Side-chain substitutions in a minibinder against a RelE/StbE family toxin

The surface this binder covers is mostly helical, with a short strand and loop at one edge, and it mixes hydrophobic side chains and small residues with charged and polar groups. It belongs to an mRNA interferase toxin of the RelE/StbE family, from a type II toxin-antitoxin system of Oxalobacteraceae. The binder has 83 residues and meets the target with its first two helices.

Target sequence: MHAIHWKKQAINDLIRIGQHIAKDSPTSAGKMIDLIEGKVTPLATHPNLGRTGRKRGTHELVAHESYIVIYRVLTKKIEILRVKHTAQQWPPATI

Starting binder sequence: NETPEELLAILLAIAKVLLRAGKKAMSDKDLREVFKKNVKKFEKVARDVGKKYGKKIEKKLDKAIKELRKVVKEMNEEEAAAQ

Folding the sequences together gives this model.
Amino acid sequence: MHAIHWKKQAINDLIRIGQHIAKDSPTSAGKMIDLIEGKVTPLATHPNLGRTGRKRGTHELVAHESYIVIYRVLTKKIEILRVKHTAQQWPPATI
Amino acid sequence: NETPEELLAILLAIAKVLLRAGKKAMSDKDLREVFKKNVKKFEKVARDVGKKYGKKIEKKLDKAIKELRKVVKEMNEEEAAAQ
């Protein structure tokens, strides 16, 4: 069983997603955050639910048709690295 | 150009998002600082909106601020206990 650890960038991603949704549908913003959280929770017991990620050392879990959770499996914990919109570029285009 | 009611609904939704984030941030000092910064930004905007649009809106935003401040208080208590 792995502990779920949210990284700083993933928390910021959730806040930004919620703020974006709230502008168009205030009632949907919190529901989406809860939905993404609910998809992450099973990773504690099933760390390989997501597929092998595009960036080395990561996994990707489709939490919603619009959002992918990027995470890393360590010995005793799951690190939630990012929550990205499916249309967003990932990994970042850097050298 | 949002109406006062639309702006209130947006701000209350953002407060709920922040509450959810704060619960995740409780155990990590750096995450607590990210949360506290966002609460301060929220309070400033909410205070300005409440002052502009009247007592009913102000009271609803004050309730949301109190909930966020309760989480900040818990974070500060956790930090003090770790000394």

All structures and binding effects described here are computed predictions, not measurements. Each design makes one substitution in the parent sequence, meaning the best binder so far, and is compared with that parent. A substitution is carried forward only if it improves the prediction.

The first design is I14F, in helix 1, where the binder's isoleucine lies against target Q19. It is a poorer predicted binder than the starting sequence. The variant cannot be placed reliably on the target, so its contacts are unknown, but a rigid aromatic ring may need more room than this part of the target helix allows.

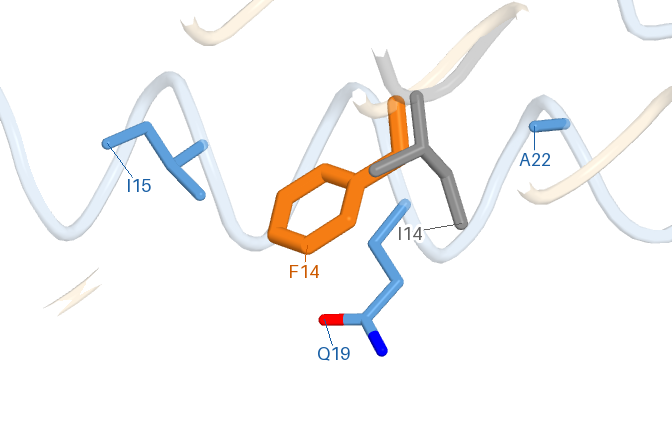
I14F near target I15, Q19 and A22, with the old side chain in gray, the new one in orange and target residues in blue. Throughout, dashed lines are the polar contacts of just the one model drawn; the text follows the consensus of the predictions, so the two can differ.

N38F changes a helix 2 asparagine that only grazes target N12 and I15. This design is expected to be a weaker binder, and its position on the target is uncertain. A loose contact does not necessarily mark a cavity, and phenylalanine may simply be too large here.

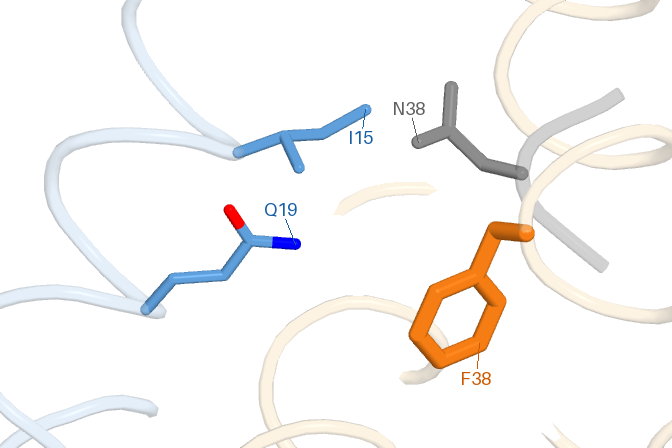
N38F, laid onto the parent's pose, with target I15 and Q19.

In R20L, the residue replaced is a helix 1 arginine that runs along target G30, I33 and D34 and forms a salt bridge with D34. Predicted binding is about the same, so the parent sequence stays. Leucine still touches G30 and I33 but loses D34. Its compact hydrophobic surface may roughly compensate for the missing charge pair.

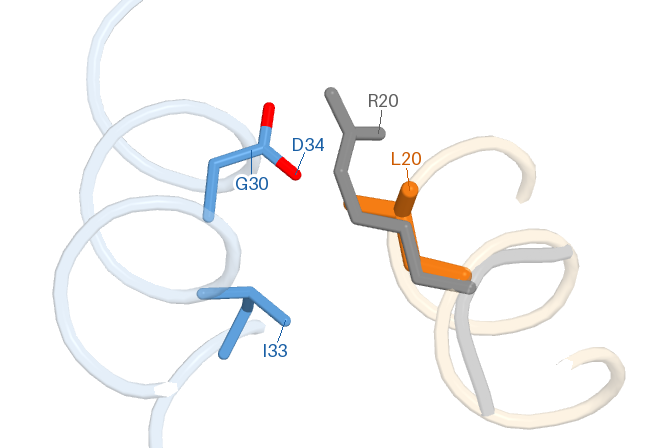
R20L with target G30, I33 and D34.

V34E puts glutamate in helix 2, where valine rests against target K8. The result is a poorer predicted binder with no dependable bound arrangement. Although glutamate can pair with lysine, much of a lysine side chain is hydrocarbon, and a small nonpolar neighbor may suit that portion better.

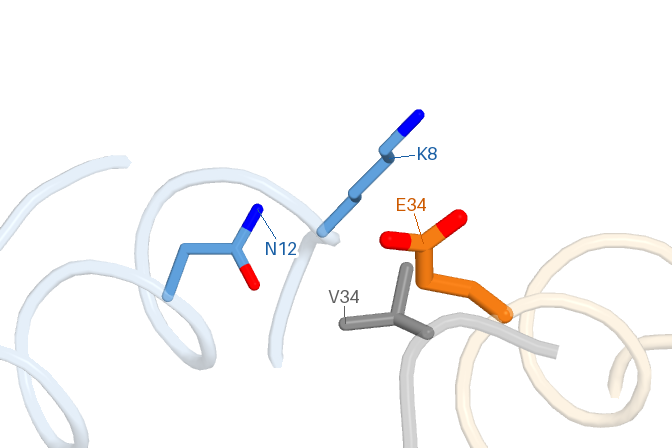
V34E with target K8 and N12.

I10K replaces a helix 1 isoleucine that contacts target A22 and K23. The design is expected to be a weaker binder. Its contacts cannot be assigned, but lysine plausibly gives up hydrophobic packing while bringing a positive charge close to that of target K23.

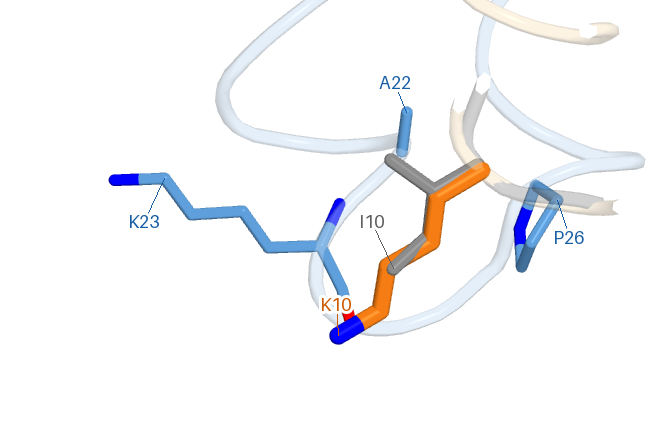
I10K beside target A22, K23 and P26.

V17I adds one carbon to a valine in helix 1 that sits against target G18 and A29. This makes a poorer predicted binder, with no trustworthy model of the complex. Glycine and alanine let a neighboring helix approach closely, so even one extra carbon could push the surfaces apart.

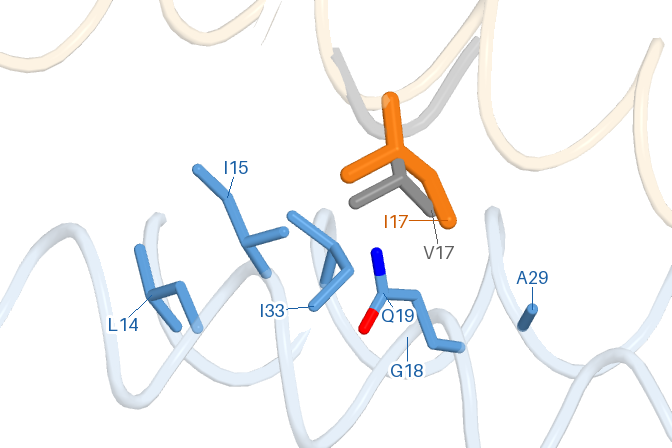
V17I among target L14, I15, G18, Q19, A29 and I33.

L31F alters the helix 2 leucine that touches target K8 and I11. The variant is expected to be a weaker binder, and the starting sequence remains the parent. No reliable contacts are available to explain this, though the ring may crowd the region where the target's strand leads into its helix.

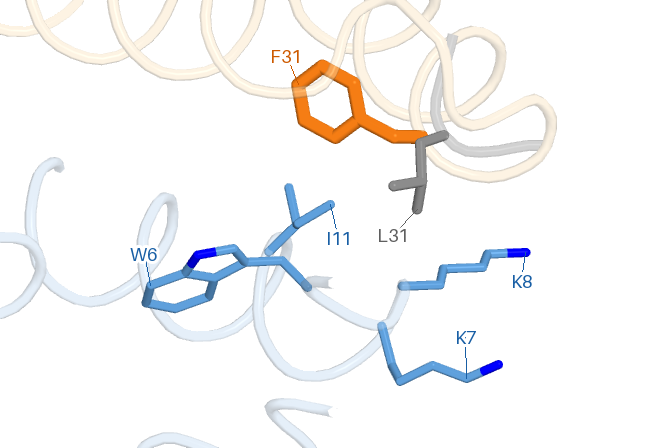
L31F with target W6, K7, K8 and I11.

R20K exchanges one positive residue for another where the binder's arginine meets target G30 and I33 and pairs with D34. It is a better predicted binder and becomes the parent sequence. Lysine retains the same partners and the salt bridge, so the contacts alone do not explain the gain. Perhaps its slimmer tip fits more easily while preserving the charge that leucine lacks.

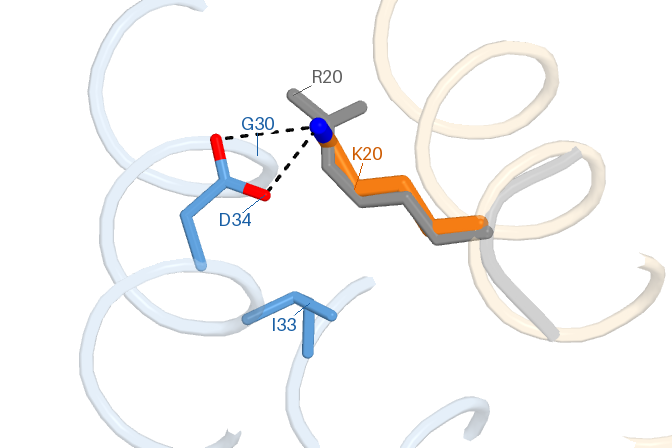
R20K with target G30, I33 and D34.

With K20 now in the binder, I14L swaps the isoleucine lying against target Q19 for its isomer. The design is a much poorer predicted binder, and how it would sit on the target is unclear. The two residues differ in where they branch, which suggests, together with I14F, that shape matters here beyond hydrophobicity.

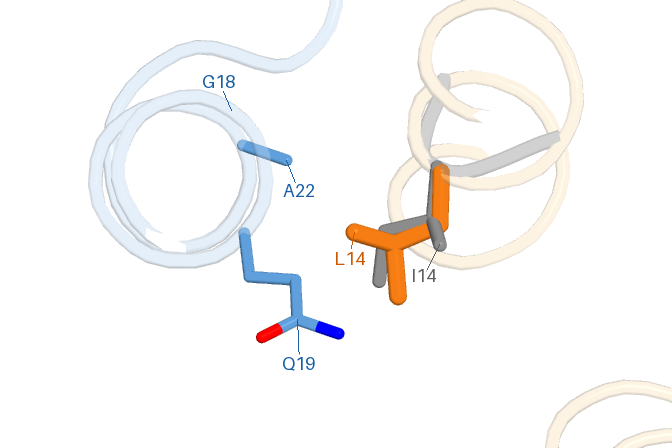
I14L near target G18, Q19 and A22.

V34E is next made in the parent carrying R20K, again replacing the valine beside target K8. It is expected to be a much weaker binder than this parent, and it has no reliable placement. The same direction in both backgrounds supports the idea that a carboxylate is a poor replacement for this nonpolar contact.

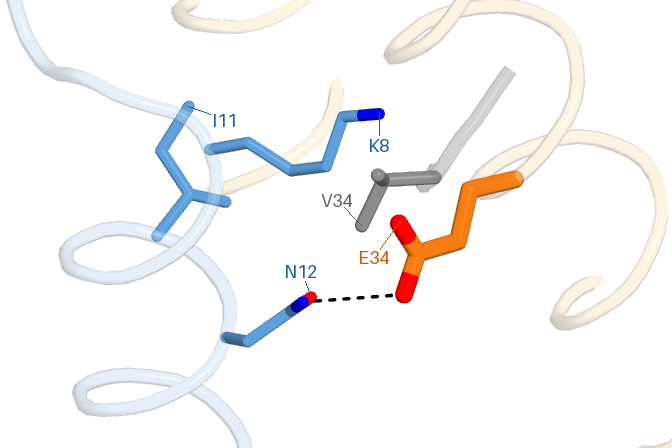
V34E with target K8, I11 and N12.

K20G removes the binder side chain that reaches target G30 and I33 and bridges to D34. This gives a far poorer predicted binder whose bound geometry is unresolved. Leucine also lacks the salt bridge yet matches arginine, so charge is unlikely to be the whole reason. Glycine probably also sacrifices packing and loosens the helix.

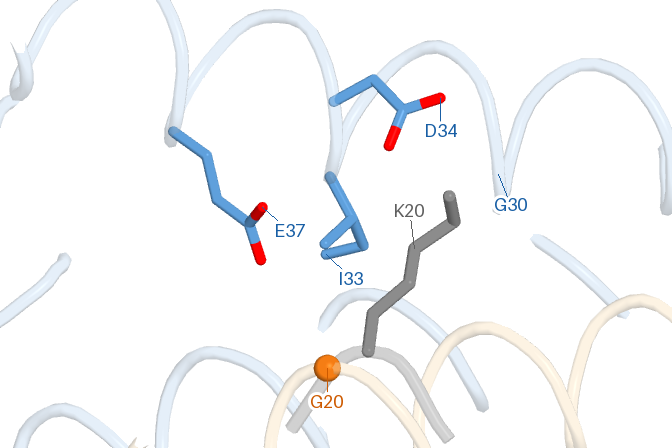
K20G with target G30, I33, D34 and E37.

L18A shortens the helix 1 leucine that leans on target I15. The design is expected to be a much weaker binder, and no convincing complex emerges. Alanine favors helices, so the likelier cost is the loss of hydrophobic cover over the target's isoleucine.

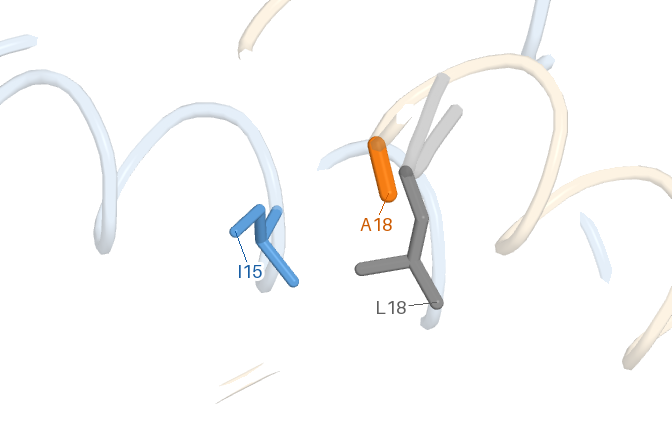
L18A beside target I15.

I10L moves the branch point of the binder side chain that contacts target A22 and K23. It is a much poorer predicted binder, without a placement firm enough to show contacts. Since both lysine and leucine lose ground here, the position seems to depend on isoleucine's bulk close to the backbone.

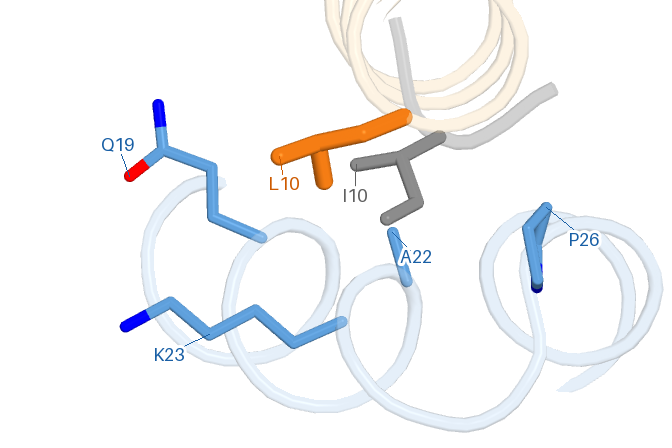
I10L with target Q19, A22, K23 and P26.

K24L changes a lysine near the end of helix 1 that touches target W6, I11 and L14 and forms a salt bridge with E37. This design is expected to be a much stronger binder, and the parent sequence now carries R20K+K24L. Leucine contacts target W6, I11 and E37, giving up L14 and the salt bridge, while binder L31 gains contact with W6. The site is largely hydrophobic, and burying a lysine there probably costs more than its charge pair returns.

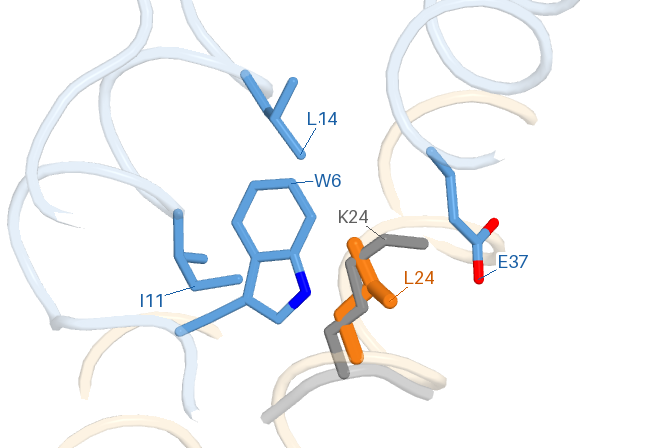
K24L among target W6, I11, L14 and E37.

L31A trims the helix 2 leucine, which in this parent contacts target W6, K7, K8 and I11. The variant is a better predicted binder, and the substitution is carried forward. Alanine only brushes those residues, and binder L24 loses target I11. However, binder A25 now meets target I11, binder S27 meets target H5, and binder D28 meets target K7. Less bulk may let the turn between the binder's helices settle against the target, which would also fit the result with phenylalanine.

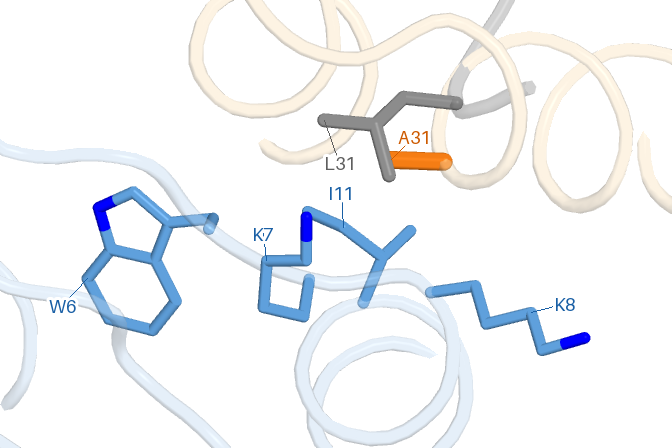
L31A with target W6, K7, K8 and I11.

A31D puts a carboxylate on that alanine, which is in only light contact with target W6, K7, K8 and I11. The design is expected to be a much weaker binder. Aspartate contacts target K7 and makes hydrogen bonds to target H5 and the backbone of K8, but binder D28 loses K7 and binder D30 loses K8. The new bonds may not repay the cost of stripping water from a charge and displacing its acidic neighbors.

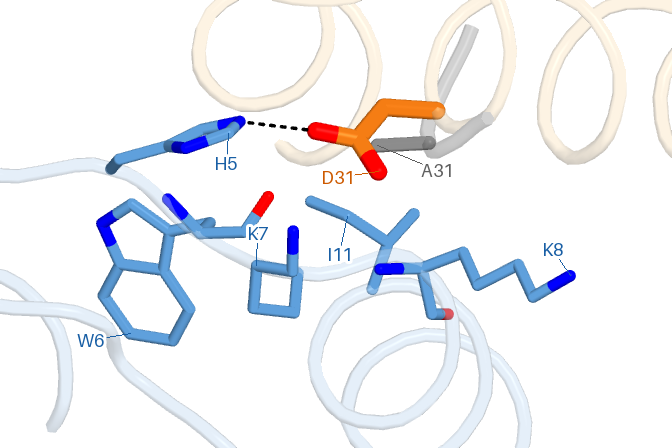
A31D with target H5, W6, K7, K8 and I11.

I14P introduces proline into helix 1 in place of the isoleucine next to target Q19. It is a poorer predicted binder. Proline makes no lasting contact with the target, and binder I10 loses target A22 and K23 as well. Proline cannot donate a backbone hydrogen bond, so it probably distorts the helix and shifts the preceding turn.

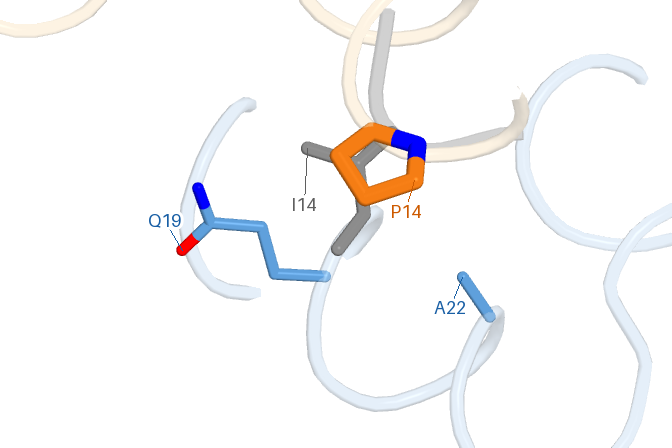
I14P near target Q19 and A22.

The best design overall is R20K+K24L+L31A. It is expected to be a much stronger binder than the starting sequence, and its interface is predicted with confidence.

Final binder sequence: NETPEELLAILLAIAKVLLKAGKLAMSDKDAREVFKKNVKKFEKVARDVGKKYGKKIEKKLDKAIKELRKVVKEMNEEEAAAQ

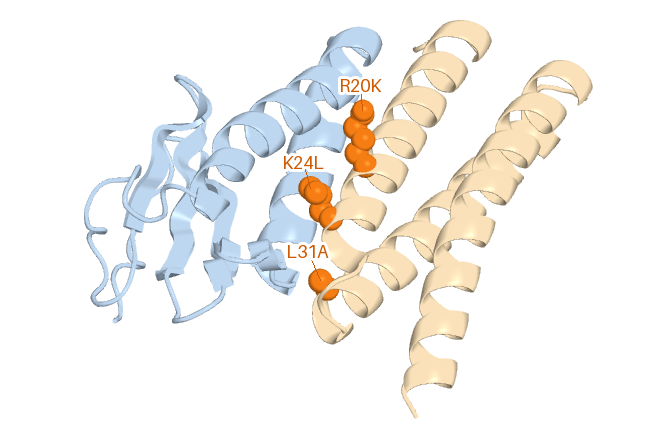
The whole final complex, with the target in pale blue, the binder in pale orange and the side chains of R20K+K24L+L31A as orange spheres.

Against this target, the predictions favor a closely fitted hydrophobic face on helix 1. Binder A9 and A13 lie against target P26, binder I10 against target A22 and K23, and binder I14 against target Q19. Binder V17 fits over target G18, A29 and I33, while binder L18 and A21 cover target I15. Shape appears to matter along this face, with isoleucine preferred to leucine at positions 10 and 14, valine to isoleucine at 17, and leucine to alanine at 18.

Further along, the predictions favor lysine at binder position 20, where it can both pack and pair with target D34, and leucine at 24, beside target W6. In the final model, target E37 forms a salt bridge with binder K23, and target K7 forms one with binder D28. Helix 2 does best with modest side chains: alanine at 31, valine at 34 and asparagine at 38. The choices to avoid, on these predictions, are phenylalanine at binder positions 14, 31 and 38, acidic residues at 31 and 34 despite the nearby target lysines, lysine at 10 and 24, proline at 14 and glycine at 20.